The binder covered a patch of the YubB ferredoxin-like domain-containing protein from Bacteroidota where a helix runs alongside strands. The patch offered aliphatic and aromatic side chains in the middle and charged ones around the rim. The structures and outcomes described here come from a structural model and are plausible predictions that have not been checked by experiment.

Target sequence, possibly one domain of the protein: MADWCYNNVLFEGEYLLILQIKELFVLMAEKEKQEKKGQLPDWIKADEGYFFDICWDECDTLTYQTKYRPNINRLAEIANEYDCHFECQYEELANGRYGKATYIEGIFEHIYLEAKDFQKIHFDENTDQYHFEGETYESQNDLLEMMLERKITGLMNNNQNPPS

Starting minibinder, 81 residues: DDEELRRIVASALRQLARLADRDGDEDLVQDNIIVLLFAYKKRSGNDPDAVRAVLSSVFDPDAQEYLFNVVFNGGASRRRR

Predicted starting complex, target first:
Amino acid sequence: MADWCYNNVLFEGEYLLILQIKELFVLMAEKEKQEKKGQLPDWIKADEGYFFDICWDECDTLTYQTKYRPNINRLAEIANEYDCHFECQYEELANGRYGKATYIEGIFEHIYLEAKDFQKIHFDENTDQYHFEGETYESQNDLLEMMLERKITGLMNNNQNPPS
Amino acid sequence: DDEELRRIVASALRQLARLADRDGDEDLVQDNIIVLLFAYKKRSGNDPDAVRAVLSSVFDPDAQEYLFNVVFNGGASRRRR
């Protein structure tokens, strides 16, 4: 049984190129409904990383599901084809996946929470609150987002010197 | 300059290759390797010799041919298992 990974993607670039990407995903969404299966652009030759439940919303955010993990390599192929950039945030919480990837001007960065990060969270069933480092949170997503931002900030501070 | 970029990318690829050897999320780490190669391909002007040079500095010959094929010809996922 596949566990679904939810992806939230924003493409950035020249306006007309973004419209072409939108048209691609709108056509893929229509084809998905007709064929009732995951989709790839016709020019991508792969046997995984299919897009499911494809929606390009009115805020120009692309949302879709993928099996097990984000399909960031497929997004990179598309970004290269249209000479654009993307930011992808994804989650699959049943298997401890929460992360963010950016692909901007040929620079790829991918930061994600690992199993050891999730192990630091304690859910209290009596209060429906999450405990982390002596603090409490009502929203798991707010906690995970804060944890991710701290990890990003920590890596930025360390990137000034190679590990010693 | 092009030499400096190649060294940065090669270093990042070596770090990812080490992570792929540990238990856990091998598929995600391999996807990250592929994305980094796509990024370098784009910055090199889609230059196959530049991509081969980076690959040869990090991976063994079988992995080089697999990754090159994925980046330039498309490819099946998880063929390097």

The binder's second helix made most of the interface. At its centre, Val35 rested against the target's Ile72, Asn73, Ala76, Tyr103 and Phe108. Toward one end, binder Asp27 and Asp31 formed salt bridges with target Arg69, and toward the other, binder Lys42 paired with target Asp83. Each mutant was built from and compared with the baseline, meaning the best design up to that point.

## Mutant 1: K42L+R43K

Predicted affinity fell sharply with K42L+R43K, and the starting design remained the baseline. Binder Lys42 had lain against target Asn80 while pairing with Asp83, and binder Arg43 had touched target Gly106. Leucine cannot form a salt bridge, and lysine keeps arginine's charge without its broad, flat tip. The mutant could not be placed reliably on the target, so neither mutation could be singled out.

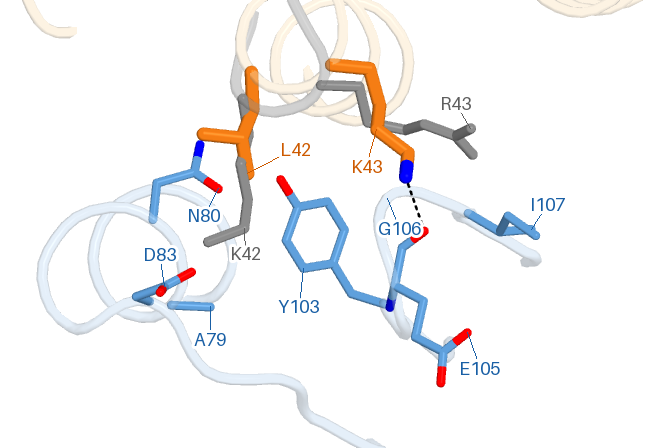
K42L+R43K near target Asn80, Asp83 and Gly106, with old side chains in gray, new ones in orange and target residues in blue. Here and below, any dashes link polar atoms that lie close in one sampled model; the discussion ignores those that don't recur across predictions.

## Mutant 2: D31A

D31A scored far below the baseline and was dropped. Binder Asp31 had sat close to the like-charged target Glu48 while bridging to Arg69. Alanine removes both the repulsion and the attraction. No dependable complex emerged, but the result suggested that the salt bridge was worth more than the repulsion cost.

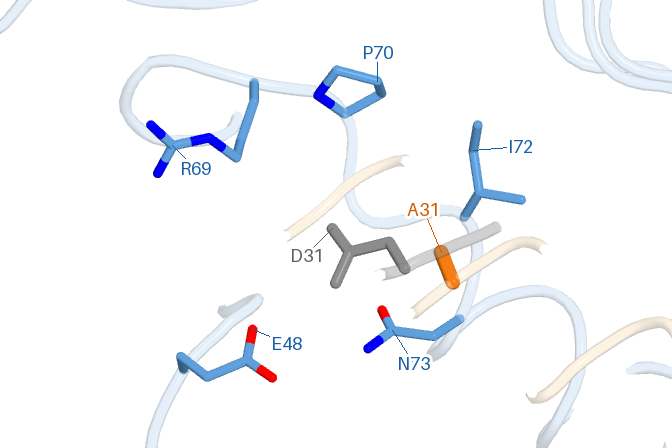
D31A beside target Glu48, Arg69 and Asn73.

## Mutant 3: F38L

The F38L mutant was predicted to bind much more tightly and became the baseline. Binder Phe38 had leaned on Ala76 and Glu77 of the target helix. Leucine kept the Glu77 contact and the backbone hydrogen bond to target Asn80, but gained no new partner. The contacts did not explain the improvement, although a smaller, more flexible side chain may have seated more easily than a rigid ring.

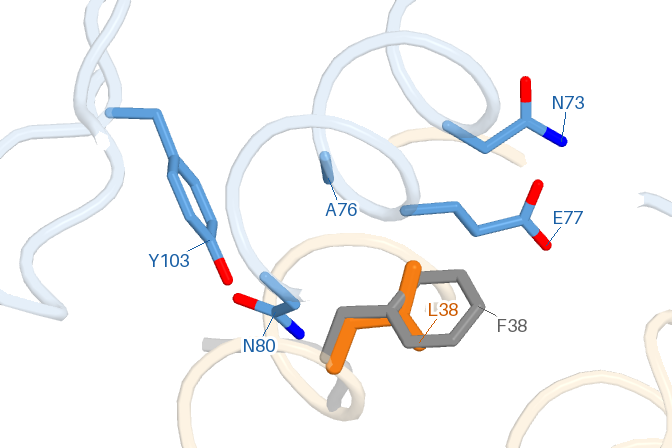
F38L with target Ala76, Glu77 and Asn80.

## Mutant 4: N32E+G74H

With N32E+G74H, predicted affinity rose, and both mutations were carried forward. Like the asparagine before it, binder Glu32 lay against target Phe108 and His110 and hydrogen-bonded to the histidine, a role well suited to a carboxylate. In the binder's fourth helix, Gly74 had only grazed the target, whereas His74 met target Trp43 and made a backbone-to-backbone hydrogen bond with Lys45. Binder Asp31 also reached target Ile72, and the backbone of binder Leu38 bonded to target Tyr103. Either mutation could have supplied the gain.

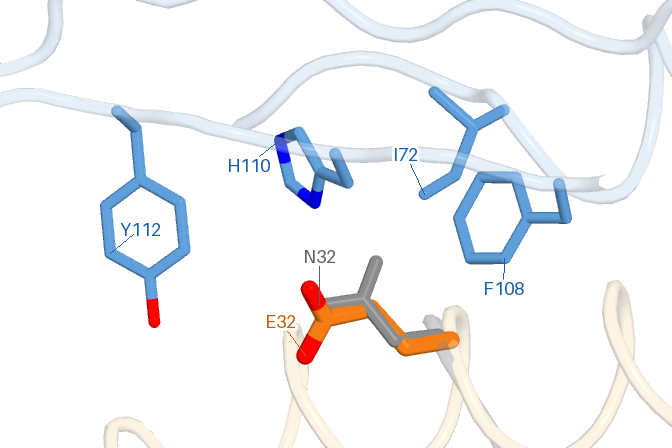
N32E next to target Phe108 and His110.

## Mutant 5: L28R+E32R

L28R+E32R was expected to reduce affinity greatly and was discarded. Binder Leu28 had nestled against target Pro70 and His110, with binder Glu32 bonded to the same histidine. The mutant had no trustworthy binding arrangement. Two long, positive side chains may have been hard to fit into a partly hydrophobic patch near target Arg69 and Arg97.

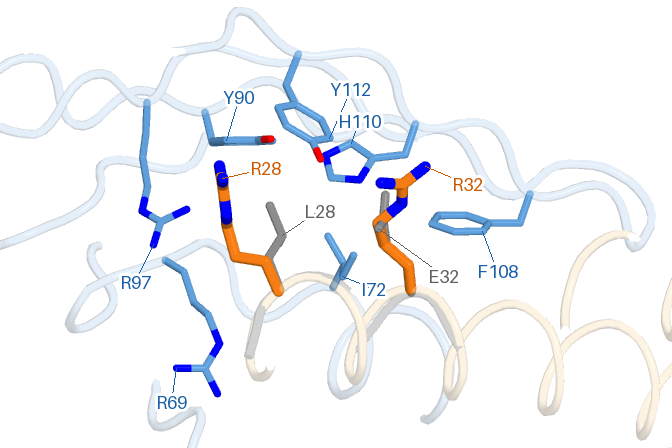
L28R+E32R laid onto the earlier design's pose, near target Arg69, Arg97, Phe108 and His110.

## Mutant 6: L38A

L38A caused a steep fall in predicted affinity, so leucine stayed. Binder Ala38 preserved the backbone hydrogen bonds to target Asn80 and Tyr103, but no longer reached target Ala76 and Glu77, both of which leucine touched in this baseline. Smaller was therefore not always better. The position appeared to need enough bulk to meet the target helix, with leucine fitting better than either alanine or phenylalanine.

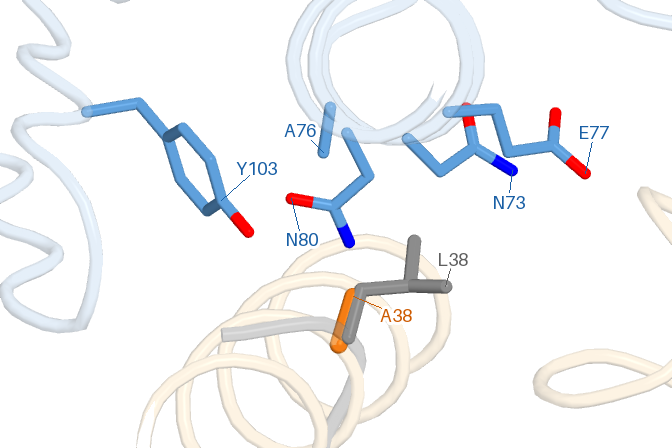
L38A with target Ala76, Glu77, Asn80 and Tyr103.

## Mutant 7: D31R+A39L

The D31R+A39L mutant was predicted to bind far more weakly and was not kept. Binder Arg31 gained a salt bridge to target Glu48 and a hydrogen bond to Asn73, but put a positive charge beside Arg69, the aspartate's former partner. Binder Leu39 extended alanine's contacts to target Ile107 and Phe108, while the backbone hydrogen bonds from binder positions 38 and 39 to target Tyr103 disappeared. Repulsion, crowding or both may have outweighed the new contacts.

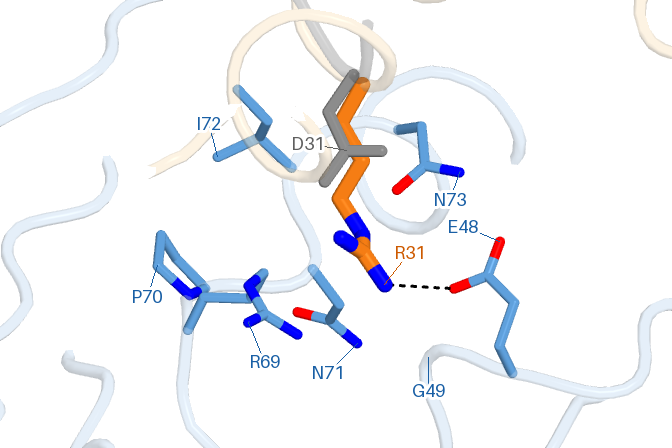
D31R among target Glu48, Arg69 and Asn73.

## Mutant 8: D27P+A39G

D27P+A39G scored above the baseline and replaced it. Binder Pro27 still leaned on target Arg69, though without aspartate's salt bridge. Binder Gly39 gave up alanine's packing against target Tyr103 and Gly106 but kept its backbone hydrogen bond to the tyrosine. Nearby, binder Asp31 gained a hydrogen bond to target Asn73, and binder Arg43 reached target Ile107. Proline can suit the start of a helix, and glycine may have allowed a closer approach, but their effects were not separated.

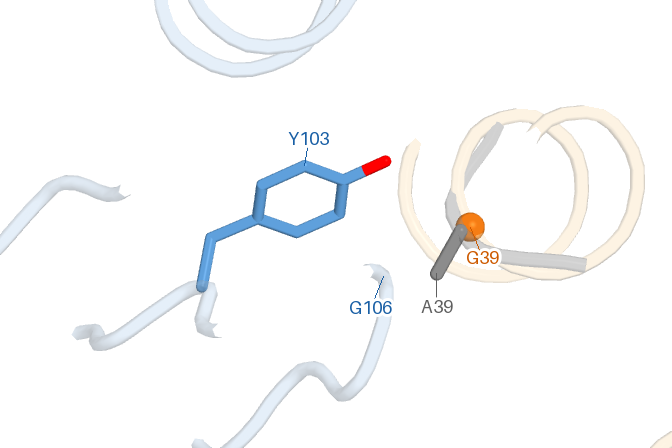
A39G beside target Tyr103 and Gly106.

## Mutant 9: L28P+K42Y

Predicted affinity fell a long way with L28P+K42Y, leaving the baseline in place. Binder Pro28 lost leucine's contacts with target Pro70 and His110 and only brushed Arg69, while binder Asp31 stopped packing against target Ile72 and Asn73. Binder Tyr42 traded the salt bridge with target Asp83 for a hydrogen bond and spread onto Glu105 and Gly106. A second consecutive proline may have distorted the helix, though the tyrosine could also have contributed.

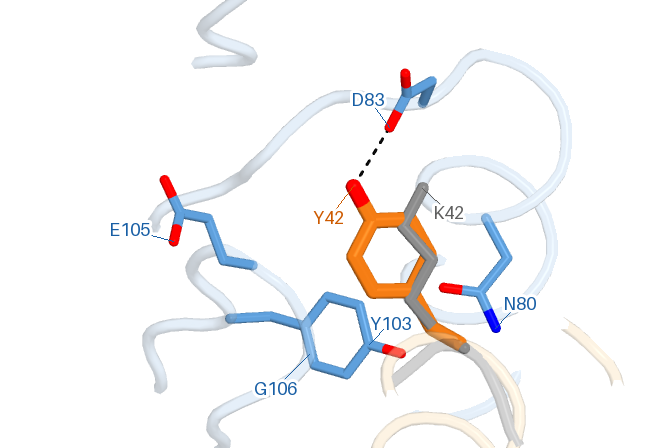
K42Y with target Asn80, Asp83, Glu105 and Gly106.

## Mutant 10: L28R

On its own, L28R was expected to reduce affinity and was set aside. Binder Arg28 kept the contact with target His110 and added packing and a hydrogen bond with Tyr112, but left Pro70. Binder Arg43 also bonded to the backbone of target Glu105. These polar gains apparently did not repay the loss of leucine's hydrophobic fit.

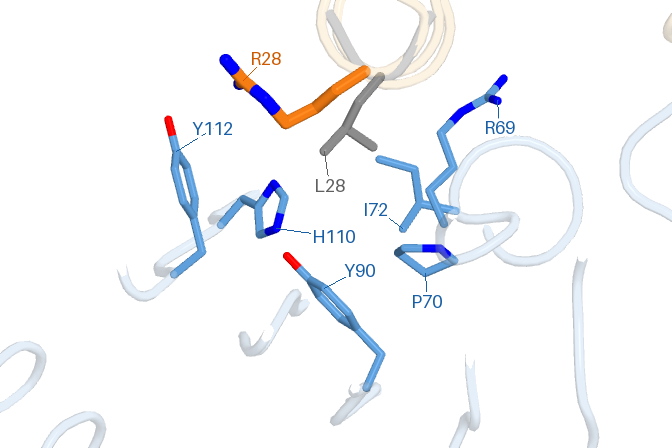
L28R near target Pro70, His110 and Tyr112.

## Mutant 11: K42L+R81H

K42L+R81H left predicted affinity essentially unchanged, and the baseline stood. Binder Leu42 still touched target Asn80 but lost the salt bridge to Asp83. Binder position 81 had no lasting contact as either arginine or histidine. The bridge thus seemed dispensable here, which cast suspicion on R43K in the first mutant, although that had been built on a different baseline.

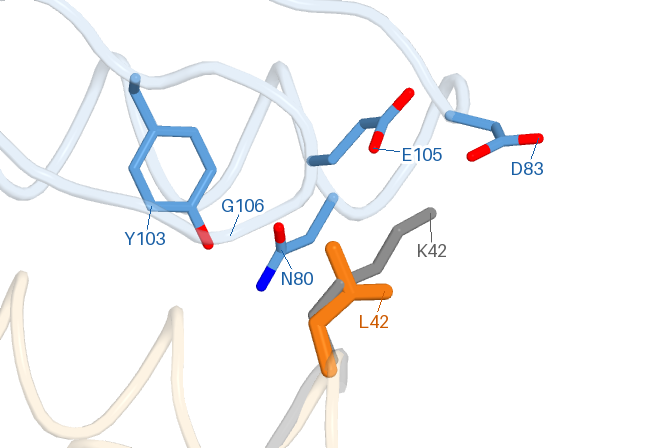
K42L beside target Asn80 and Asp83.

## Mutant 12: L28P+V70T

L28P+V70T scored far below the baseline and was rejected. Proline at binder position 28 again lost target Pro70 and His110, and binder Asp31 again slipped off target Ile72. Binder position 70 made no consistent contact before or after, though threonine could have affected the fold. Similar losses in both L28P mutants made the proline the likelier cause.

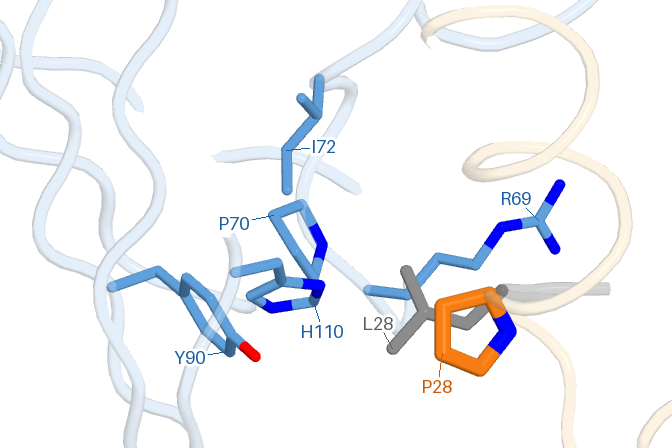
L28P with target Arg69, Pro70 and His110.

## Mutant 13: A76D

The A76D mutant scored about level with the baseline and was not adopted. The binder's own Ala76, in its C-terminal loop, had lacked a stable partner. Aspartate there touched target Lys45 without forming a salt bridge, while binder Asp31 lost its hydrogen bond to target Asn73. These changes may have cancelled out, or both may have mattered little.

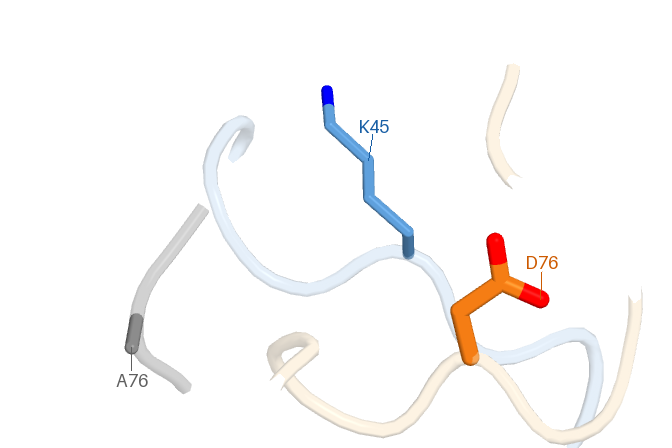
A76D near target Lys45, with the old binder laid onto the new pose.

## Mutant 14: V35I+R79Q

Weaker binding was predicted for V35I+R79Q, and neither mutation was kept. Binder Ile35 retained most of valine's partners but lost target Ala76, and binder Gln79 gave up arginine's contact with target Trp43. Binder Asp31 lost its packing against target Ile72 and its hydrogen bond to Asn73, and binder Ile34 also left Asn73. Binder Ala76 did gain a backbone-to-backbone bond with target Lys45. Isoleucine's extra carbon may have nudged the helix out of place, but R79Q could have shared the blame.

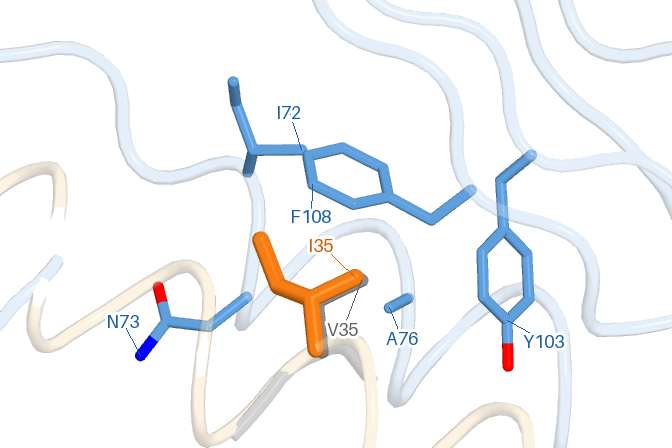
V35I among target Ile72, Asn73, Ala76, Tyr103 and Phe108.

## Mutant 15: E32S+I34V

Predicted affinity fell with E32S+I34V, so the baseline held. Binder Ser32 still touched target Phe108 but lost both the packing and the hydrogen bond with His110. Binder Val34 met target Asn73 as isoleucine had. Serine's short reach was the more visible explanation, though it was not tested alone.

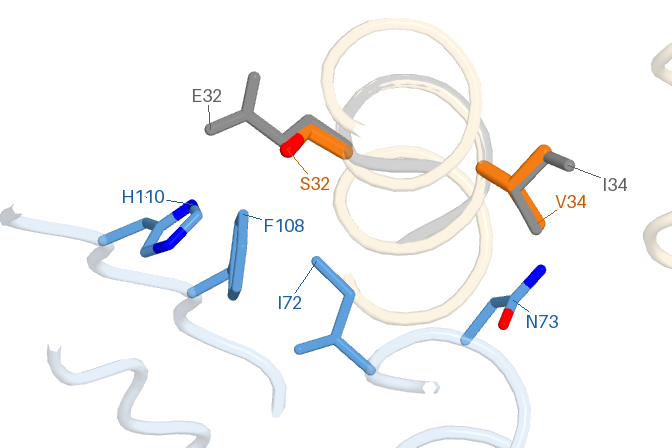
E32S+I34V with target Asn73, Phe108 and His110.

## Mutant 16: G39H+R79I

G39H+R79I was expected to reduce affinity severely and was dropped. The backbone of binder Gly39 had bonded to target Tyr103, and binder Arg79 had rested on target Trp43. No reliable complex was obtained, leaving the cause uncertain. Crowding by histidine would be consistent with the earlier fall when leucine occupied position 39, but each came with a second mutation.

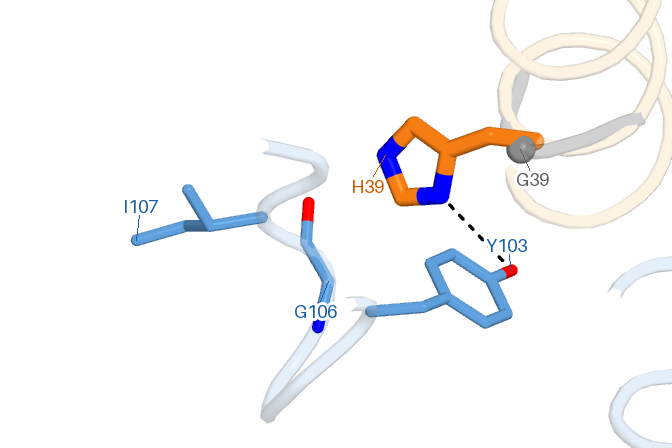
G39H beside target Tyr103, Gly106 and Ile107.

## The final design

Mutant 8 was the best overall. It carried D27P+N32E+F38L+A39G+G74H and was predicted to bind far more tightly than the starting design, through a confidently modelled interface.

Final sequence: DDEELRRIVASALRQLARLADRDGDEPLVQDEIIVLLLGYKKRSGNDPDAVRAVLSSVFDPDAQEYLFNVVFNHGASRRRR

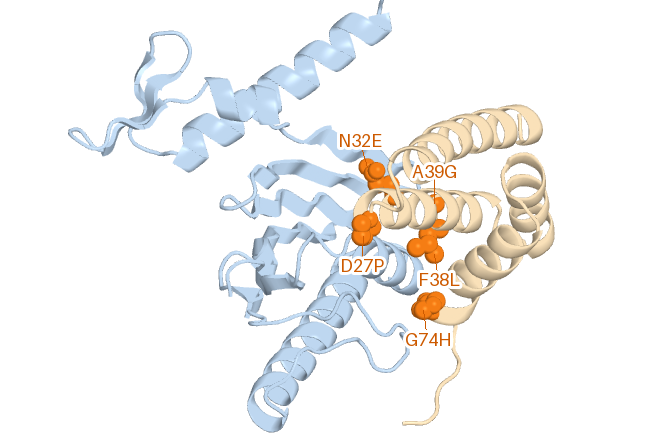
The whole final complex, with the target in pale blue, the binder in pale orange and side chains that differ from the start as orange spheres.

## What this target wants from a binder

The predictions favored a closely seated helix with moderately sized hydrophobic side chains: binder Leu28 on target Pro70 and His110, binder Val35 between the target's helix and its Tyr103 and Phe108, and binder Leu38 on target Ala76 and Glu77. F38L was the only gain traced to a single mutation.

Around this core, they favored aspartate at binder position 31 to pair with target Arg69, glutamate at 32 to reach target His110, and minimal bulk at 39, where the backbone bonded to target Tyr103. Salt bridges from binder positions 27 and 42 appeared optional. Binder Arg43 and Arg79 seemed worth keeping, though neither was changed alone, while the contacts of binder His74 did not persist in the final interface.

The predictions argued against removing the negative charge at binder position 31, placing proline or arginine at 28, and using alanine or phenylalanine at 38. With less certainty, they also disfavored serine or arginine at 32, isoleucine at 35 and large side chains at 39. Extra contacts at the rim did not make up for disturbing the fit of the central helix.